An aspartate sits on a helix beside a cluster of leucines at one site on the target, a stress-response A/B barrel domain-containing protein from Alphaproteobacteria. The binder is a nanobody, numbered sequentially along its chain. All structures here are predicted, and the binding outcomes are computed from them, not measured.

Target: MAIEHIVLLEKKDDATDDQTQAALAGIKSLKEKIPGVLEVKISDNITDRAPYSHGAIITMQDRETLAGYGPHPAHQEVLQLLDPVAANLVVVDIEI

Starting nanobody: QVQLQESGGGLVQAGGSLRLSCAVSGSVFLLKAVGWYRQAPGKQREFVASIDKYGSTEYRDSVKGRFTISRDNAKNTVYLQMNSLKPEDTAVYYCNAVLPGYGDPGDDEDYWGQGTQVTVSS

Computed backbone of the complex, before any changes:
Amino acid sequence: MAIEHIVLLEKKDDATDDQTQAALAGIKSLKEKIPGVLEVKISDNITDRAPYSHGAIITMQDRETLAGYGPHPAHQEVLQLLDPVAANLVVVDIEI
Amino acid sequence: QVQLQESGGGLVQAGGSLRLSCAVSGSVFLLKAVGWYRQAPGKQREFVASIDKYGSTEYRDSVKGRFTISRDNAKNTVYLQMNSLKPEDTAVYYCNAVLPGYGDPGDDEDYWGQGTQVTVSS
């Protein structure tokens, strides 16, 4: 069964547009870099009900893919790009 | 990678106060909790205090009312305010960060700082 890795990004007040764009590009690139990542959807939050600027859904083939995703070097690079951008990152993993 | 750097340790007289700082870098926004452990010579490392990403705190019974853990999200720094210090609080204090695992339950990863010495004299 596939895993939907759901992410809500809350930005730091001092995050720049350049830093944010680099992080988003990094996240989008994971589809090509991490085996078993089937799809990456990420876009602006279009409402202001909560303080999240972006939402992402990363579709992964299975639980094994999710377990390898965390330590994968490409994912670690994305986490470094997120350091100056992310105040908080809420993550939910569901199996469909 | 999570990296932790403690500071603020030192020598203090009984009844005195110290504030420990733990500067946290790398994947801070994913951390489940940050906290403090301590280890005295010849003893096992023991829990002191923690604060989770939602602000909920926990304390070892022997430090409740004397120690306060807090977090400054803008500086990615966690503090341990230690008041009414006693000689038995003498230990190396280690900052700990918990990164949730991506696999089975219990996969959480612990990261540790180098430790900072706190010495409480009579």

Each mutant is made from, and compared with, the working design, the best so far. Replacements are always in the binder, and target residues are marked as such.

Problem. In CDR1, Val28 grazes target Asp83, while Phe29 rests against target Leu79, Leu82, Asp83, Ala86, Asn88 and Leu89. In CDR3, Tyr102 lies against target His5, Leu66, Tyr69, Gly70 and His75. Does V28Q/F29Y/Y102I make the binder stick better?

Solution. No, predicted binding is worse, and no reliable pose emerges. Both aromatic contacts change together, so neither can be singled out.

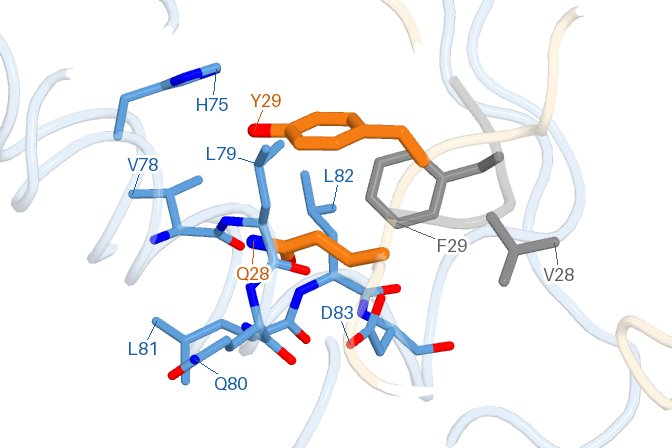
F29Y and V28Q, laid onto the earlier pose near target Leu79 and Asp83, with old side chains gray, new ones orange and target residues blue. Throughout, dashed lines are the polar contacts of just the one model drawn; a bond that most other predictions lack is treated as absent in the text.

Problem. Lys53 in CDR2 hydrogen-bonds to the backbone of target Leu89, and Gly103, next to Tyr102, brushes target Ala67. Would K53T/Y102F/G103D make the complex more or less stable?

Solution. Less stable, by prediction, with an uncertain pose. Threonine may be too short to make the lysine's bond.

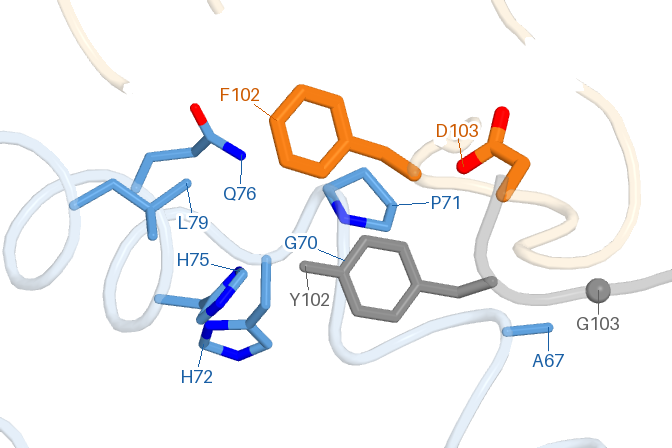
Y102F and G103D, laid onto the earlier pose near target Ala67, Gly70 and His75.

Problem. Val28 has only its light contact, and Pro100, Asp104 and Asp108 in CDR3 have no lasting ones. Is complex formation favored or disfavored by V28T/P100Q/D104G/D108E?

Solution. It is predicted to be disfavored, and the binder cannot be placed reliably. The old contacts do not explain this.

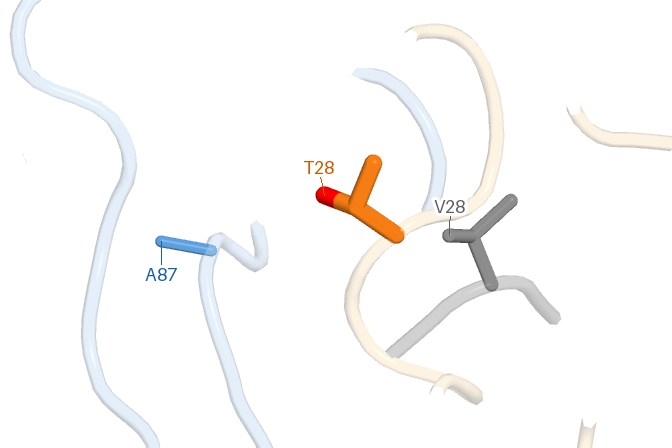
V28T near target Ala87.

Problem. The Ser27 backbone hydrogen-bonds to target Asp83, and Leu30 joins Phe29 against target Leu79 and Leu89. Verdict on S27L/F29I/L30F?

Solution. Detrimental in the model, with no convincing pose. All three new side chains are hydrophobic, which suggests that greasiness alone is insufficient.

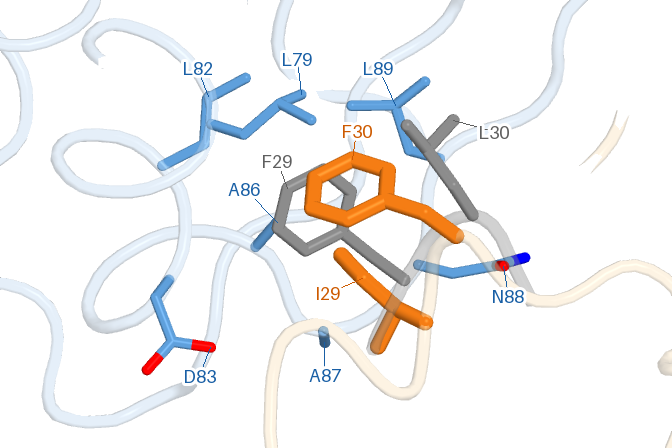
F29I and L30F near target Leu79, Leu82 and Leu89.

Problem. Phe29 and Leu30 cover the target's leucines, Tyr102 meets target His5 and His75, and Gly103 skims target Ala67. Is F29D/L30E/Y102H/G103A an upgrade or a downgrade?

Solution. A predicted downgrade, without a settled pose. Burying carboxylates against leucines and near target Asp83 is probably costly.

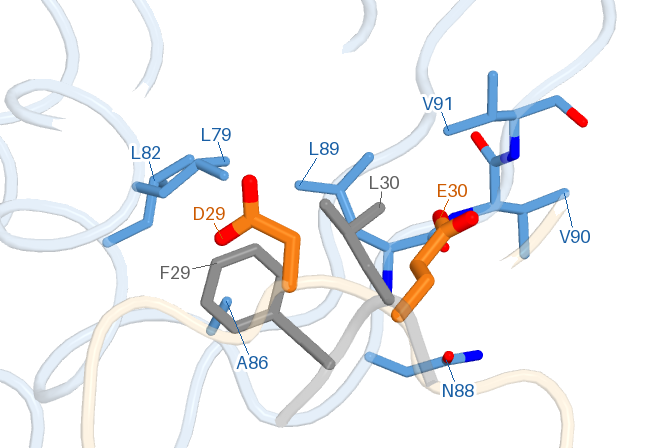
F29D and L30E, laid onto the earlier pose near target Leu79 and Leu89.

Problem. Leu30 touches target Leu79 and Leu89, whereas Val34 in CDR1 and Leu99 and Gly101 in CDR3 make no regular contact. Does L30F/V34L/L99N/G101F improve binding?

Solution. No, computed binding worsens and the pose is doubtful. Added bulk might crowd the loops.

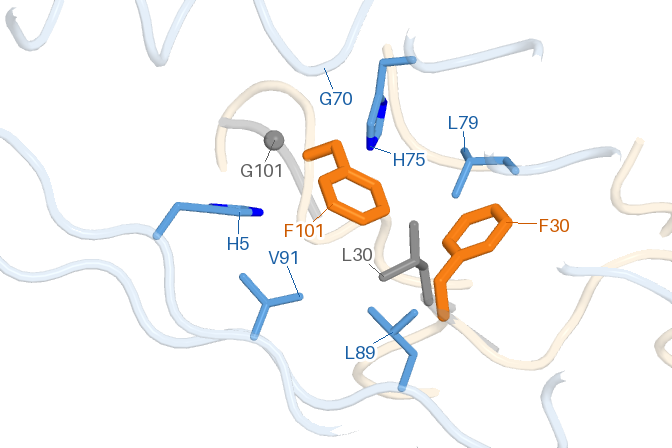
L30F and G101F near target His75, Leu79 and Leu89.

Problem. Tyr102 spans target His5, Leu66, Tyr69, Gly70 and His75. With Y102W alone, would the complex be more or less stable?

Solution. About equally stable, as modelled. Tryptophan keeps these partners except target Leu66, and Ser27 loses its hydrogen bond. The larger ring apparently fits without net gain, so tyrosine stays.

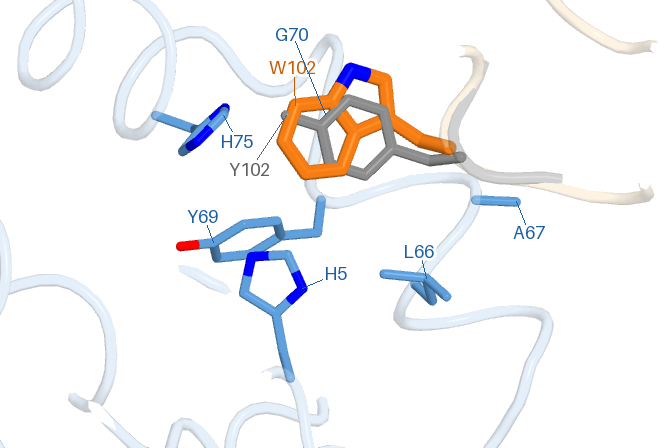
Y102W near target His5, Tyr69 and His75.

Problem. Phe29 lies among the target's leucines and pairs backbones with target Leu89. Does F29H favor or disfavor the complex?

Solution. The prediction disfavors it, and no dependable pose remains. This lone replacement suggests that a smaller, more polar ring suits the leucine patch poorly.

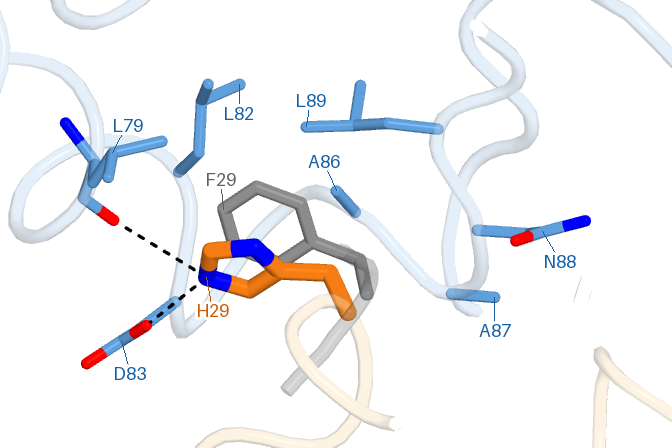
F29H near target Leu79, Leu82 and Leu89.

Problem. Val28 grazes target Asp83, Phe29 covers the leucine patch, and Lys53 bonds to target Leu89. Verdict on V28L/F29L/K53R?

Solution. Predicted to be detrimental, with the pose unresolved. Even conservative replacements may sacrifice the ring's breadth or the lysine's geometry.

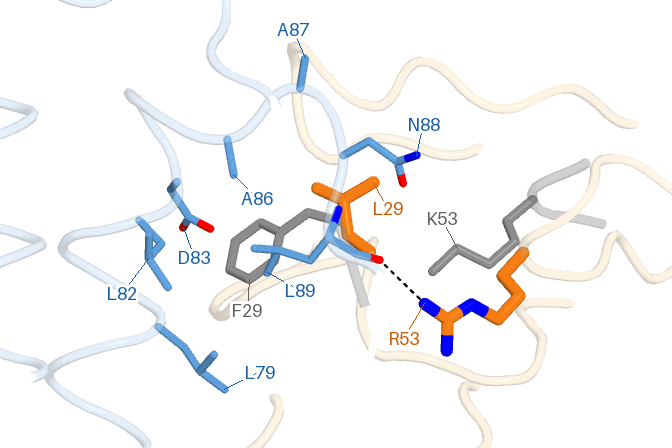
F29L and K53R near target Leu79, Asn88 and Leu89.

Problem. Ser27 reaches target Asp83 through its backbone, Phe29 occupies the leucine patch, and Pro105 in CDR3 has no stable partner. Is S27R/F29W/P105N an upgrade or a downgrade?

Solution. A large predicted upgrade, and it becomes the working design. Arg27 lies against target Leu79 and forms a salt bridge with target Asp83. Trp29 contacts target Leu79, Leu82, Ala86, Ala87 and Leu89 and hydrogen-bonds to the same aspartate, while Asn105 just brushes target Ala67.

The pose shifts. Tyr102 trades target Tyr69 for Leu79, Leu30 leaves target Leu89, and Gly106 pairs backbones with target Ala67. An indole offers both a broad nonpolar face and a hydrogen-bond donor, plausibly ideal for leucines beside an acid, though the three replacements share the credit.

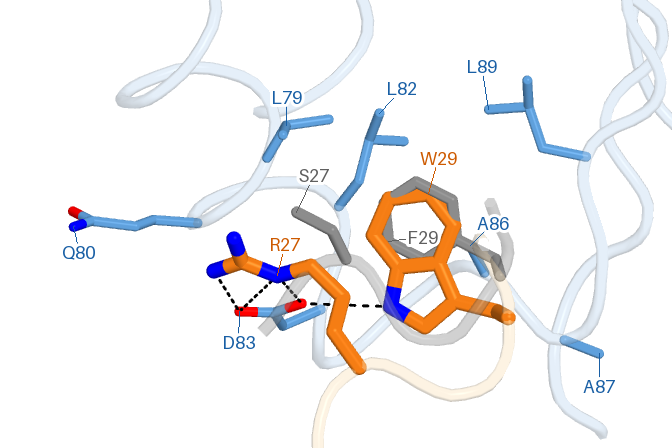
F29W and S27R near target Leu79, Asp83 and Leu89.

Problem. Lys53 now hydrogen-bonds to target Asn88 and Leu89, Gly101 skims target Gly70 and Pro71, and Gly106 bonds to target Ala67. Does K53R/G101V/G106T strengthen binding?

Solution. No, predicted binding is far worse, with no trustworthy pose. Branched residues may forbid turns that the glycines allow, although the arginine could also be responsible.

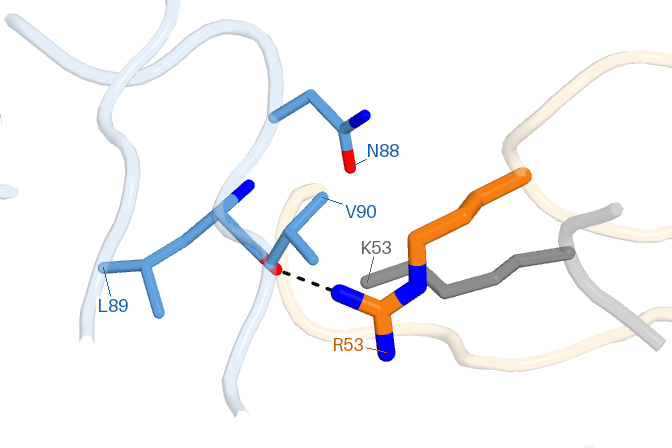
K53R near target Asn88, Leu89 and Val90.

Problem. Leu31 in CDR1, Pro100 and Asp104 lack steady partners, while Tyr102 touches target Gly70, His75 and Leu79. Would L31V/P100M/Y102W/D104R make the complex more or less stable?

Solution. More stable in the model, so all four are carried forward. Met100 reaches target Leu89 and Val91, and Trp102 adds target His5 and Val91. Arg104 forms a salt bridge with target Glu64 and leans on target Ala67. Val31 still has no partner, Lys53 settles against target Asn88, and Gly106 loses its bond.

Covering the hydrophobic strand and turning an acid into a base near a glutamate probably both help. Y102W was neutral earlier, so its share is unclear.

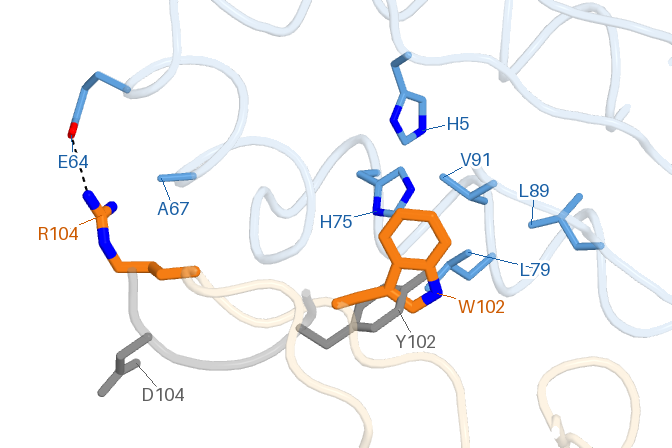
Y102W and D104R near target His5, Glu64 and Val91.

Problem. Arg27 and Arg104 pair with target Asp83 and Glu64. Tyr54 in CDR2 grazes target Tyr52 and Val90, and Gly103 grazes target Ala67 and Pro71. Is complex formation favored by R27K/Y54Q/G103M/R104F?

Solution. It is strongly disfavored in the prediction, and the pose becomes uncertain. Phenylalanine cannot form a salt bridge, and lysine may imitate arginine imperfectly.

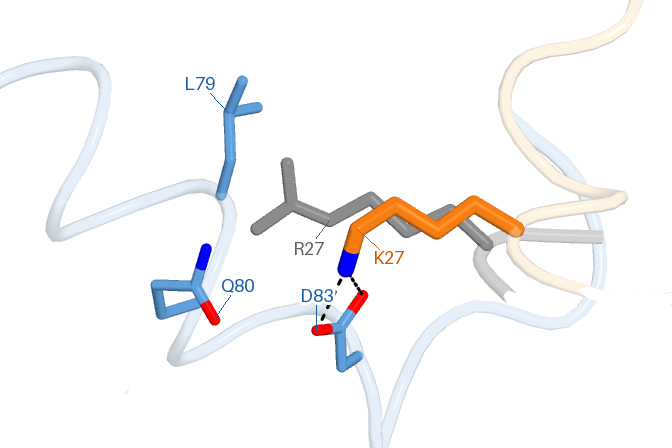
R27K near target Leu79, Gln80 and Asp83.

Problem. Arg27 pairs with target Asp83, Lys53 bonds to target Asn88 and Leu89, Tyr54 makes glancing contacts, and Trp102 stretches between target His75 and Val91. Verdict on R27A/K53E/Y54V/W102H?

Solution. Highly detrimental, as computed, with no credible pose. Losing a salt bridge, a hydrogen-bond donor and a broad ring probably removes several supports at once.

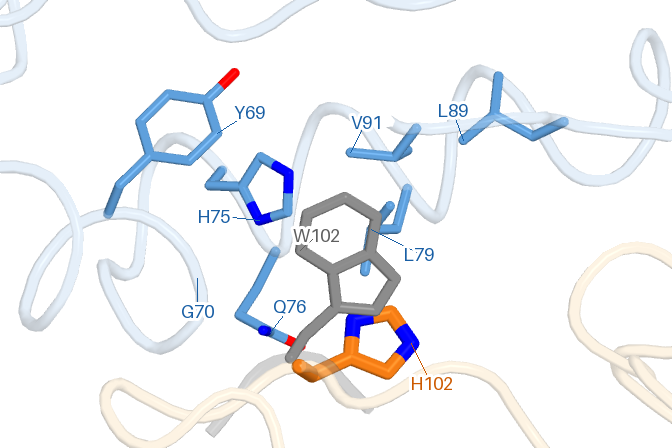
W102H, laid onto the earlier pose near target His75, Leu79 and Val91.

Problem. Gly103 lightly touches target Ala67 and Pro71. Is G103L an upgrade or a downgrade?

Solution. A predicted downgrade. Leucine only brushes target Pro71, so it seems to give up glycine's flexibility for no useful packing.

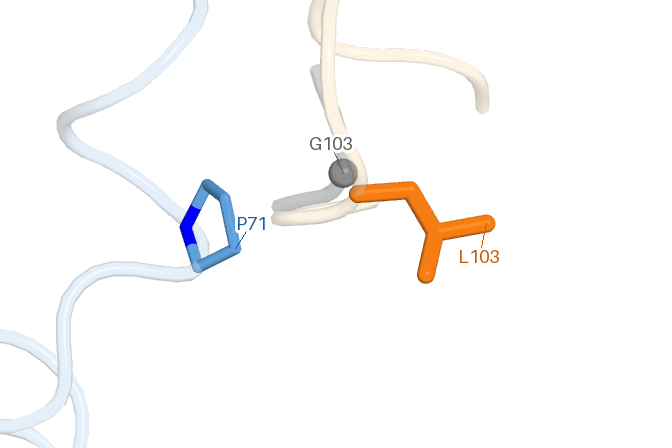
G103L near target Pro71.

Problem. Arg27 rests on target Leu79 and forms a salt bridge with target Asp83. Does R27L make the binder stick better?

Solution. No, modelled binding is far worse. Leucine touches the aspartate and keeps a backbone hydrogen bond to it, but the salt bridge and the target Leu79 contact disappear, as does Lys53's packing on target Asn88. New contacts from Trp102 to target Tyr69 and Asn105 to target Ala67 do not compensate. Arginine's charge and reach appear important.

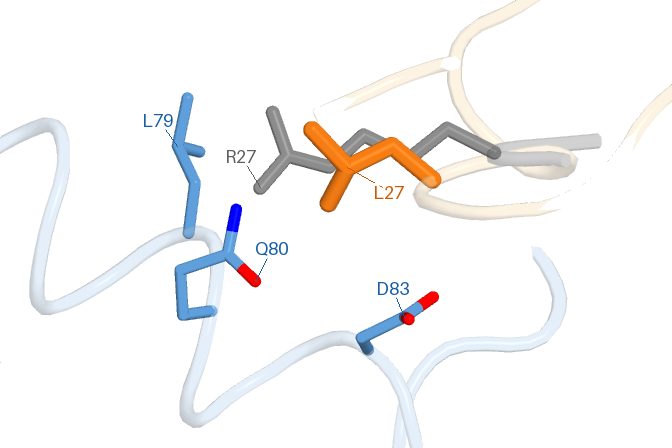
R27L near target Leu79, Gln80 and Asp83.

Problem. Leu99 makes no sustained contact with the target. Would L99V make the complex more or less stable?

Solution. More stable, by prediction, and the replacement is kept. Valine has no target partner either, but Trp102 gains target Leu89. The effect is presumably indirect, perhaps through the shape of CDR3.

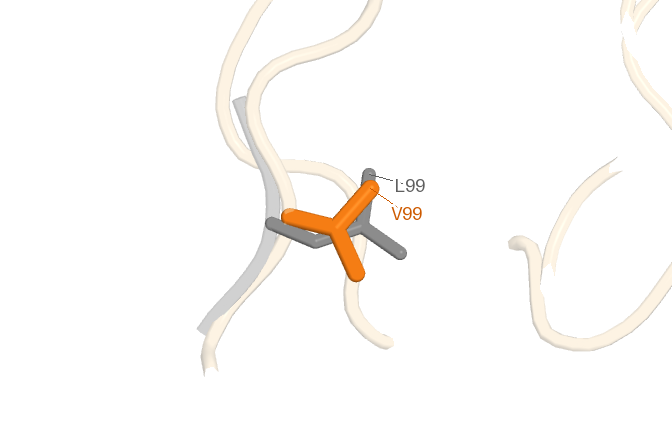
L99V, with no target residue close enough to be drawn.

The best design overall carries S27R/F29W/L31V/L99V/P100M/Y102W/D104R/P105N. Its predicted binding is far better than that of the start, and its interface is modelled with confidence.

Final nanobody: QVQLQESGGGLVQAGGSLRLSCAVSGRVWLVKAVGWYRQAPGKQREFVASIDKYGSTEYRDSVKGRFTISRDNAKNTVYLQMNSLKPEDTAVYYCNAVVMGWGRNGDDEDYWGQGTQVTVSS

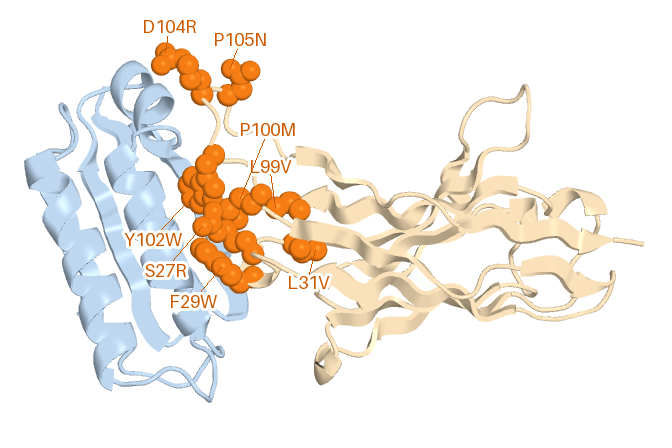
The final complex, with the target pale blue, the binder pale orange and side chains that differ from the start as orange spheres.

The predictions favor broad hydrophobic cover flanked by positive charges. Trp29 covers target Leu79, Leu82 and Leu89 while hydrogen-bonding to target Asp83. A large aromatic at binder position 102 meets target His5, His75 and Leu79, with Met100 alongside on target Leu89 and Val91. Arg27 and Arg104 pair with target Asp83 and Glu64, Lys53 donates a hydrogen bond to target Asn88, and valine at 99 seems to support the loop.

They argue against a small or polar residue at binder position 29, loss of the arginine at 27 and bulk at 103. More tentatively, since these were only tried in combination, avoid acids facing the leucines and replacements of Lys53, Gly101 or Gly106.